Design review of a nanobody against a bacterial thioredoxin

The starting design is a 119-residue nanobody (VHH) that sits against a bacterial thiol-disulfide isomerase/thioredoxin, using its framework face as well as its three CDR loops. Every structure here is computed, and every statement about binding is inferred from those models, with nothing measured.

Target sequence: MKIEYFKNDKCNVCKAMLPKIQTIAKNFDIDIEVIDIIENPSYPAQKLVFTVPTVIILDEEFEIKRFARNFSISEVINTIERYLEISKK

Starting design: QVQLQESGGGLVQAGGSLRLSCAASGYLVRDWYNGWYRQAPGKEREFVAAISDDGILIYADSVKGRFTISRDNAKNTVYLQMNSLKPEDTAVYYCAAVRQIGTILTAYWGQGTQVTVSS

A model of the two together, with the target as the first chain:
């Protein structure tokens, strides 16, 4: 399981949220990749990511869910917990 | 109903210029993220340029310095100015309107306009 976190350097919300998303990744022992949509624009644009912050939760190459702009940390945590619960049976 | 209509494509010699237009209806271009994508035969659709709702401009590395995206909110139209065209720019060009709110991603695509750059 992996988190992709999309940001730009001018996004104050992105700066404030990043440590919270990193803590989630650490607590669930999942990888996190931080992607700047301005510095490396082709990958985010291929996934239709134009809004920051955006969080995408993946299992290998499969997108489980994405969150953009107006979402809570609780929604991210709940999505991860539910997916892990379903996977463990 | 949202509709996107591209125009301005055609045949041009290498080094030439074209200006693509994307006339939008059913939404306000200032409220959405608008982009240009292109697809050459046998290739995946690739990103070209985008303008965010707050006016941030984003370009693929292959077009930086040659292409300029802009919008005219009064005409509800998005433009792509293409300068210094190369044969590898030959493709069908699509405009897109994108909005993400929470977990809901909404995307609309135009029908495309052909750009052919001869050597």
């Amino acid at each position: 399981m992996k988190i992709e976190y999309f940001k730009n350097d001018k996004c104050n919300v992105c700066k404030a949220m990043l440590p919270k998303i990193q803590t989630i990744a650490k607590n669930f022992d999942i990888d996190i990749e931080v992607i700047d949509i301005i510095e490396n624009p082709s990958y985010p644009a291929q996934k239709l990511v134009f809004t920051v912050p955006t969080v995408i939760i993946l299992d290998e190459e499969f997108e489980i869910k994405r969150f953009a702009r107006n979402f809570s940390i609780s929604e991210v945590i709940n999505t991860i917990e539910r997916y892990l619960e379903i996977s463990k049976k | 109903q949202v509709q996107l209509q591209e125009s301005g494509g055609g045949l041009v010699q290498a080094g030439g210029s074209l200006r693509l237009s994307c006339a939008a209806s059913g939404y306000l271009v200032r409220d959405w993220y608008n982009g240009w994508y292109r697809q050459a035969p046998g290739k995946e659709r690739e990103f070209v340029a985008a303008i965010s709702d707050d006016g941030i401009l984003i370009y693929a590395d292959s077009v930086k310095g040659r292409f300029t995206i802009s919008r005219d909110n009064a005409k509800n139209t998005v433009y792509l100015q293409m300068n210094s065209l190369k044969p590898e720019d030959t493709a069908v060009y699509y405009c897109a309107a994108v909005r993400q709110i929470g977990t809901i991603l909404t995307a609309y695509w135009g029908q495309g306009t052909q750009v052919t750059v001869s050597s």

Numbering is sequential along each chain and follows no antibody scheme. The target's Phe50 lies among binder Tyr33, Tyr37, Ala50 and Val98, and its Leu48 meets binder Val98, Leu105 and Trp109. Framework residues Tyr37, Arg45 and Phe47 hydrogen-bond to a target helix at Ala45 and Gln46. CDR3 follows the target strand from Lys65 to Ala68, while Asp53 in CDR2 forms a salt bridge with target Arg69. This design is the initial reference. Every edit is to the binder, and each design is built from the current reference and compared with it.

The first design is Ile56→Lys + Thr103→Gln. Ile56 in CDR2 grazes target Asn8 and Ile38, and Thr103 in CDR3 rests on target Lys65 and Phe67. Predicted affinity is about the same, so neither edit is kept. Gln103 retains threonine's partners, Lys56 finds no steady contact, and the backbone hydrogen bond from binder Gly102 to target Ala68 is lost without evident net cost.

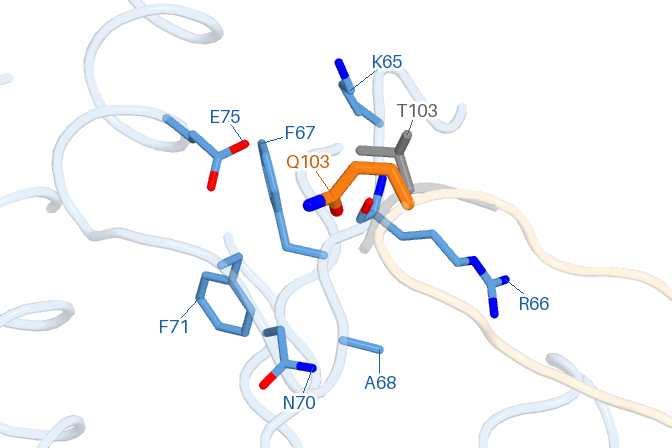
Thr103→Gln near target Lys65, Arg66, Phe67 and Ala68, with the old side chain gray, the new one orange and target residues blue. In every panel, a dashed line is a polar contact in that particular model; only those that persist from model to model count as bonds in the text.

Ser52→Leu + Ile58→Gln alters CDR2, where Ser52 has no steady partner and Ile58 lies against target Ile38 and Pro41. The result is a predicted gain, and this becomes the reference. Leu52 reaches target Phe50, Gln58 keeps Pro41, and binder Phe47 picks up target Ser42. Covering an aromatic ring with leucine is a plausible source of the gain, though the two edits are not separated.

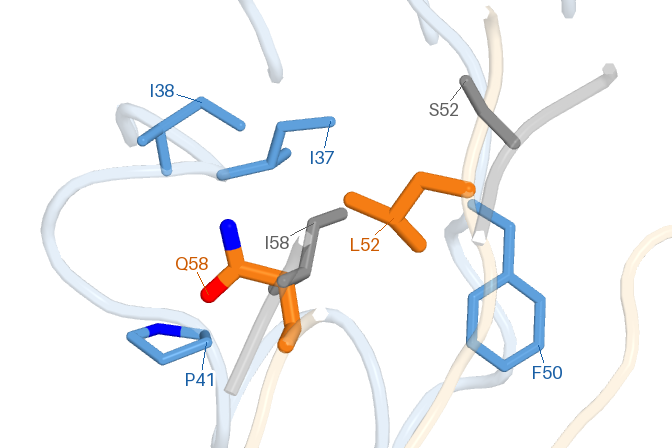
Ser52→Leu + Ile58→Gln beside target Ile37, Ile38, Pro41 and Phe50.

Ile101→Phe replaces a CDR3 residue that makes no consistent contact with the target. Predicted affinity holds level, and the reference stays. The ring finds no partner either, which probably explains the indifference, although binder Asp53 gains a contact with target Thr51.

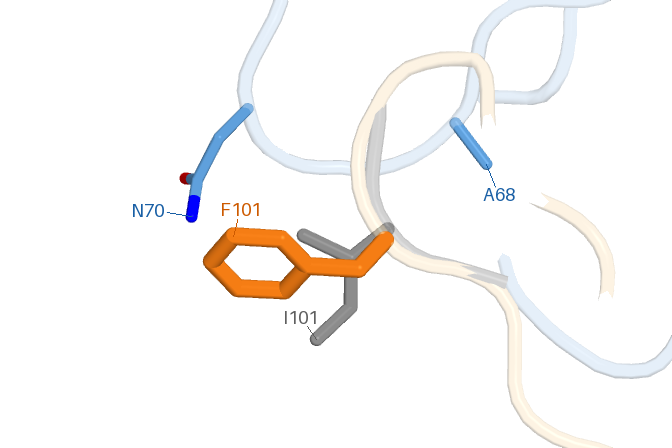
Ile101→Phe with target Ala68 and Asn70.

Thr103→Trp puts a large aromatic where threonine meets target Lys65 and Phe67. The predicted effect is neutral, and the edit is dropped. Tryptophan touches the same residues, as glutamine does, suggesting that this spot accepts varied side chains without rewarding size.

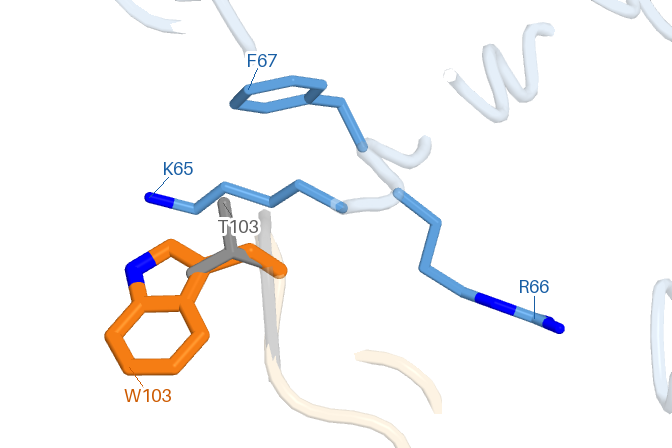
Thr103→Trp beside target Lys65, Arg66 and Phe67.

Tyr59→Phe removes the hydroxyl from a CDR2 residue that only brushes target Pro41. The calculation has no real preference, so Tyr59 stays. Phenylalanine is just as peripheral, and the hydroxyl appears to contribute little.

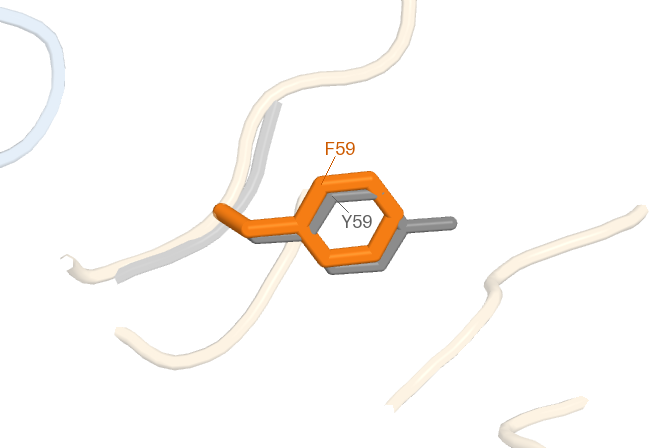
Tyr59→Phe, with no target residue close enough to be drawn.

Tyr33→Asn + Ala107→Lys spans two loops. Tyr33 in CDR1 contacts target Phe50 and Thr51 in this reference, hydrogen-bonding to the latter, while Ala107 in CDR3 scarcely reaches target Leu48. Predicted affinity increases, and both edits are carried forward. Asn33 keeps Phe50 but gives up Thr51, and Lys107 lies against Leu48. The lysine's methylene chain may help cover the leucine, or the smaller residue at 33 may ease crowding; either edit could be responsible.

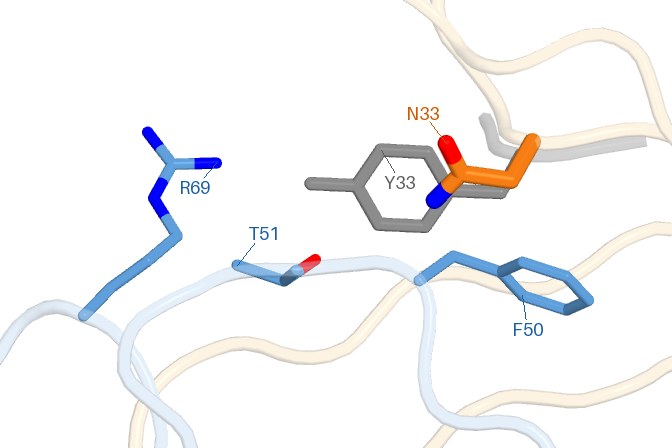
Tyr33→Asn with target Phe50, Thr51 and Arg69.

Ile56→Arg changes a residue that now rests against target Ile38. The predicted loss is large, and Ile56 is retained. The model no longer places the nanobody with confidence, so there are no new contacts to read. A bulky charged group may suit this nonpolar spot poorly, but lysine is tolerated in the first design, so charge alone is an unlikely explanation and the changed surroundings may matter.

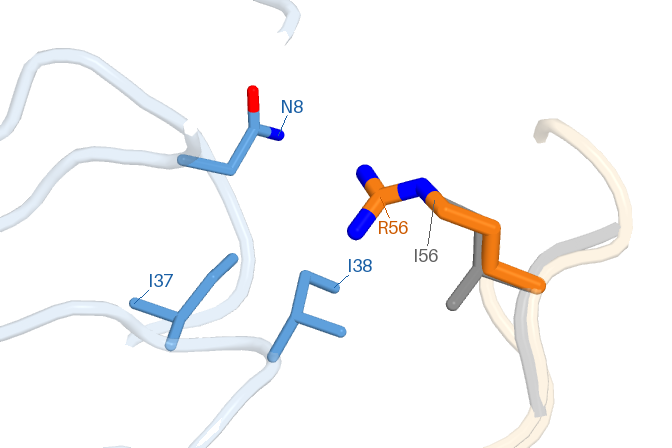
Ile56→Arg laid onto the reference's pose, near target Asn8, Ile37 and Ile38.

Asn33→Asp turns the amide next to target Phe50 into a carboxylate. Predicted affinity is far lower, and the edit is discarded. Asp33 still touches the ring and has nearly the same shape, so the likely cost is stripping water from a negative charge beside a hydrophobic group.

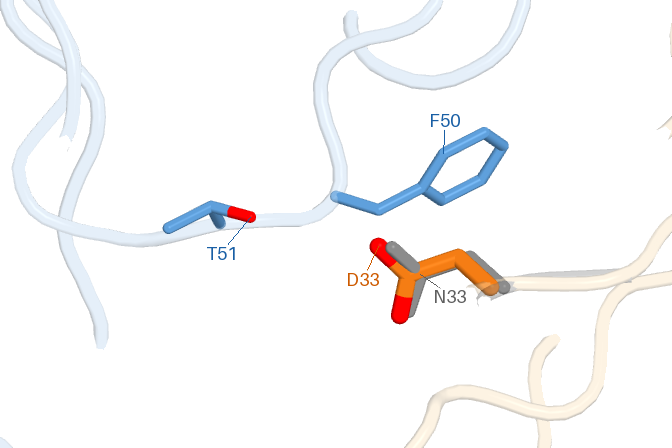
Asn33→Asp beside target Phe50 and Thr51.

Gly102→Ala adds a methyl group to the CDR3 residue whose backbone hydrogen-bonds to that of target Ala68. Predicted affinity is essentially unchanged, and glycine remains. The bond survives, suggesting that the loop has room for a small side chain here but draws no benefit from it.

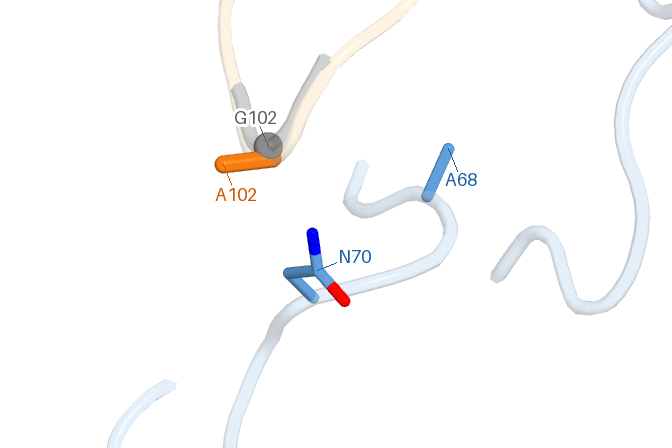
Gly102→Ala with target Ala68 and Asn70.

Ala50→Phe enlarges a small CDR2 residue that touches the target's Phe50. The edit is disfavored by the calculation and is not kept. The new ring meets the same target residue and adds no other partner. Alanine probably leaves space for the target's ring that a second ring would crowd.

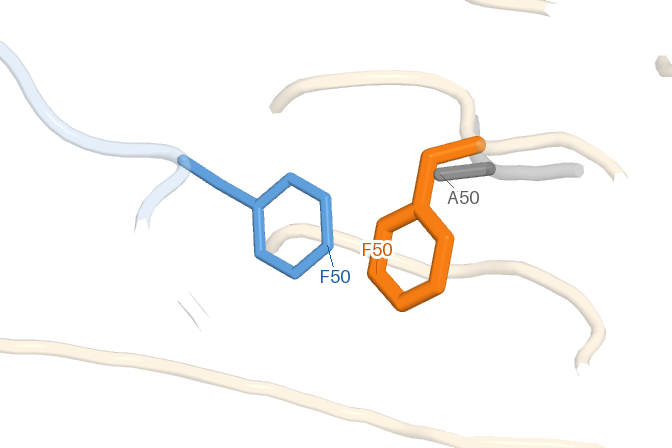
Binder Ala50→Phe next to the target's Phe50.

In Asn33→Leu + Gln100→Thr, the outgoing asparagine contacts target Phe50, and the glutamine, in CDR3, lies along target Arg66 and Ala68. The predicted effect is strongly negative, and the reference stands. Leu33 still meets Phe50, while Thr100 keeps only Ala68 and binder Leu105 takes up the contact with Arg66. Threonine may be too short, or leucine may fit poorly at 33, but the pair does not show which.

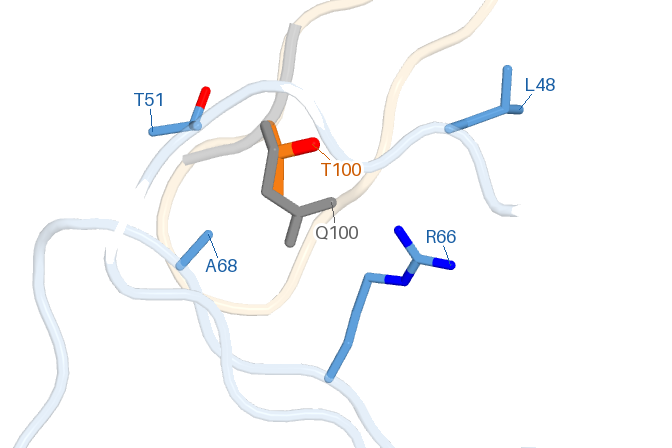
Gln100→Thr among target Leu48, Thr51, Arg66 and Ala68.

Gln100→Ile changes only that glutamine, the neighbor of target Arg66 and Ala68. Predicted affinity decreases, so Gln100 stays. Ile100 keeps Ala68 but trades Arg66 for target Thr51 and Arg69. Binder Gly102 loses its backbone hydrogen bond, and binder Thr103 leaves target Lys65 and Phe67. A side chain that branches close to the backbone, as isoleucine and threonine both do, may seat CDR3 less well on the strand.

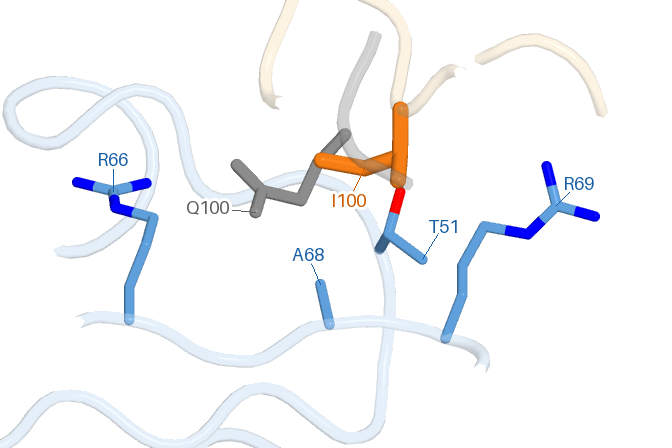
Gln100→Ile among target Thr51, Arg66, Ala68 and Arg69.

Val98→Pro + Gly102→Pro edits CDR3 where Val98 bridges target Leu48 and Phe50 and Gly102 bonds to the backbone of target Ala68. There is a large predicted loss, and both edits are dropped. The calculation yields no reliable placement of the binder. Proline lacks a backbone NH and restricts chain geometry, so it could disrupt the strand pairing or reshape the loop, though the share of each edit is unknown.

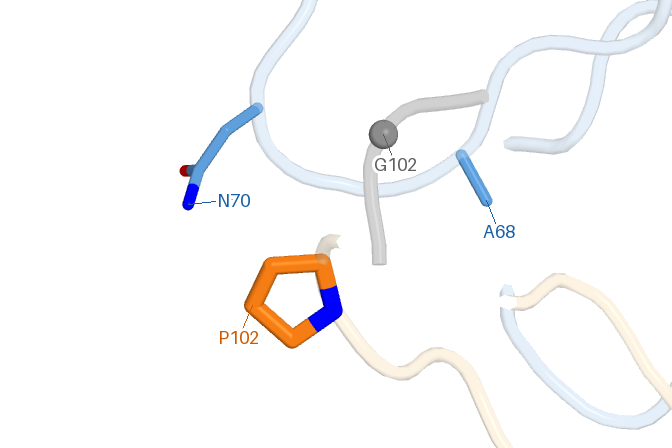
Gly102→Pro laid onto the reference's pose, with target Ala68 and Asn70.

Ile56→Thr puts a smaller, polar residue where isoleucine leans on target Ile38. Predicted affinity stays about level, and the reference is unchanged. Thr56 only skims Ile38, so close contact here seems dispensable. This suggests that arginine's penalty comes from what it introduces more than from the removal of isoleucine.

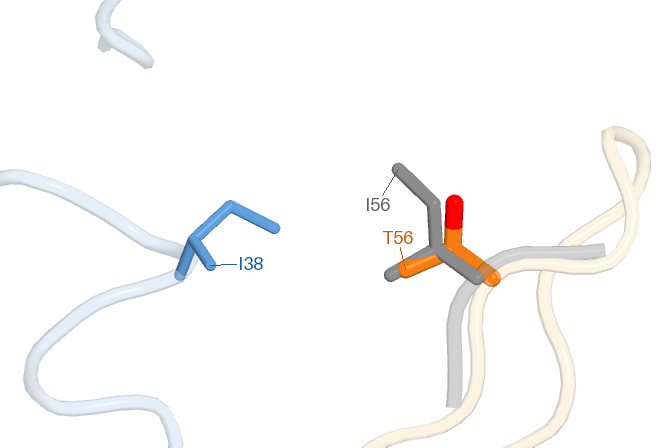
Ile56→Thr beside target Ile38.

Tyr59→Asn removes the aromatic ring from a residue in glancing contact with target Pro41. The predicted effect is negligible, and the edit is not adopted. Asn59 makes the same faint contact, consistent with a position at the margin of the interface.

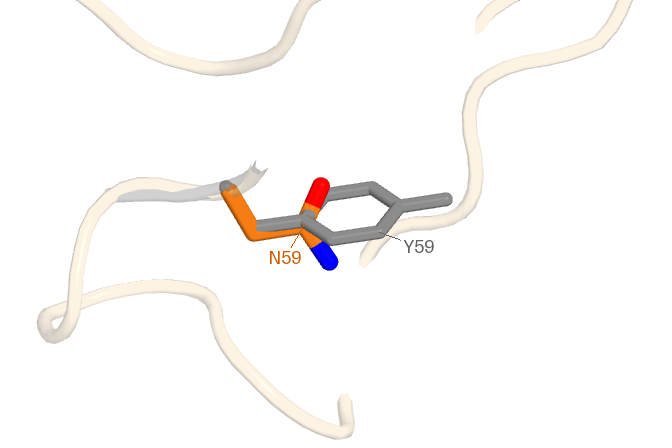
Tyr59→Asn, with no target residue near enough to appear.

Gln58→Leu replaces a residue that touches target Pro41 and, in this reference, hydrogen-bonds to the backbone of target Ile37. Predicted affinity is higher, and this design becomes the reference. Leu58 gives up the hydrogen bond but contacts target Ile38, Pro41 and Phe50. Burying that nonpolar patch is probably worth more than a bond for which water competes, and leucine reaches Phe50, which the starting isoleucine does not.

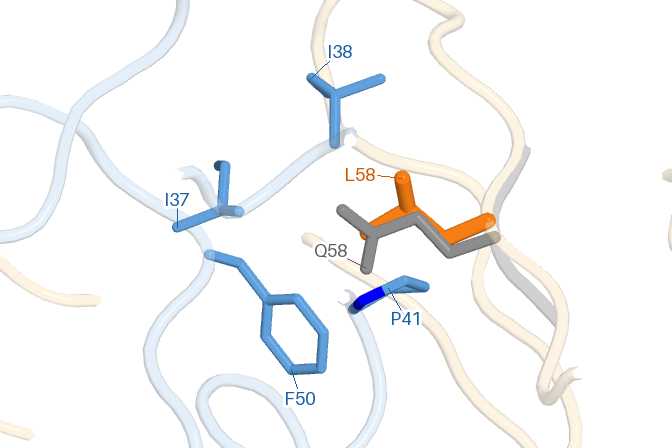
Gln58→Leu with target Ile37, Ile38, Pro41 and Phe50.

Leu52→Trp + Ile101→Leu changes the leucine on target Phe50 and an isoleucine that just grazes target Ala68. Predicted affinity decreases sharply, and neither edit is kept. Trp52 spreads over target Ile37, Phe50, Thr51 and Val52, while Leu101 stays marginal near target Ala68 and Asn70. Among other shifts, binder Leu58 trades target Phe50 for Ile37, binder Tyr37 trades target Leu48 for Phe50, and binder Ile56 leaves target Ile38. Tryptophan may win its contacts by displacing well-fitted neighbors, although its effect is not isolated.

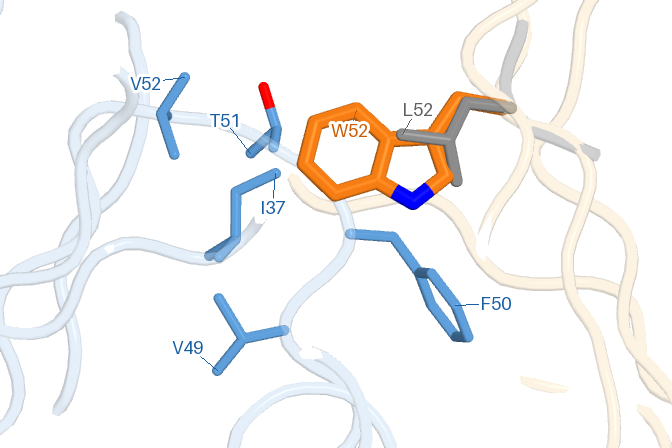
Leu52→Trp among target Ile37, Val49, Phe50, Thr51 and Val52.

Val98→Leu lengthens the side chain between target Leu48 and Phe50. The result is a predicted loss, and valine stays. Leu98 keeps both partners, and binder Phe47 and Gln100 gain target Phe50 and Thr51 respectively, but binder Lys107 loses target Leu48. The extra carbon likely disturbs an already snug fit.

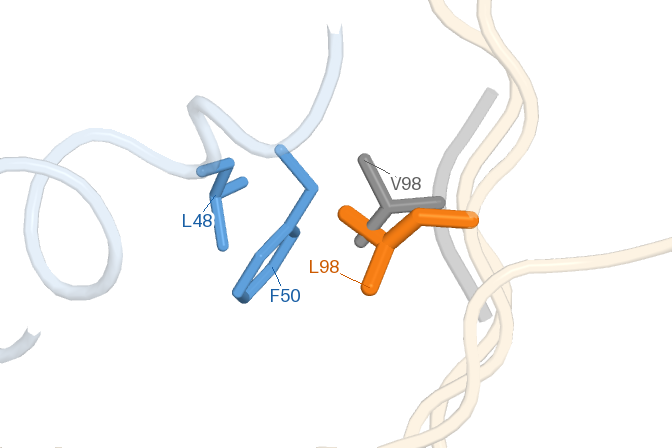
Val98→Leu with target Leu48 and Phe50.

The best design overall carries Tyr33→Asn + Ser52→Leu + Ile58→Leu + Ala107→Lys relative to the start. Its predicted affinity is far higher than the starting design's, and its interface is modelled with confidence.

Final design: QVQLQESGGGLVQAGGSLRLSCAASGYLVRDWNNGWYRQAPGKEREFVAAILDDGILLYADSVKGRFTISRDNAKNTVYLQMNSLKPEDTAVYYCAAVRQIGTILTKYWGQGTQVTVSS

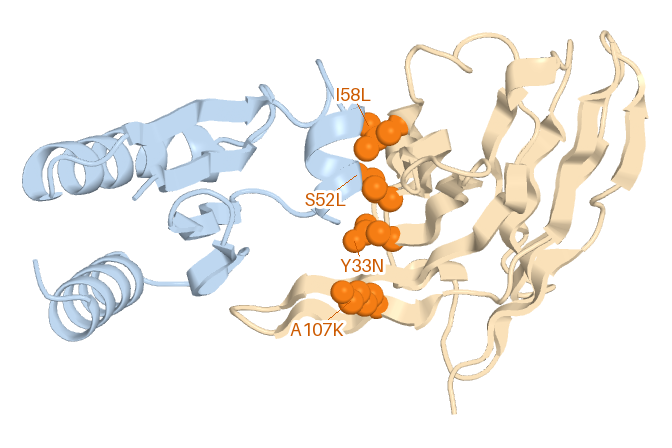
The whole final complex, with the target pale blue, the binder pale orange and the side chains that differ from the start as orange spheres.

The predictions favor a close, uncrowded cover for target Phe50 and Leu48. Around Phe50, that means a small binder Ala50, medium aliphatic side chains at Leu52, Leu58 and Val98, and a neutral Asn33. Target Leu48 is covered by binder Tyr37, Val98, Leu105, Lys107 and Trp109. Along the target strand, the calculation prefers binder Gln100 to isoleucine and accepts glycine or alanine at 102. The framework hydrogen bonds to target Ala45 and Gln46 and the salt bridge from binder Asp53 to target Arg69 are present in both the starting and final designs, though no edit tests them. Binder positions 59, 101 and 103 show little to gain from the residues tried.

The predictions argue against extra bulk at binder positions 50 and 98, a negative charge at 33 and arginine at 56. Tryptophan at 52, leucine at 33, threonine at 100 and prolines at 98 and 102 are also suspect, on the evidence of paired edits only. On this surface, the calculation favors side chains that match the available space and leave their neighbors seated, and added contacts alone do not raise predicted affinity.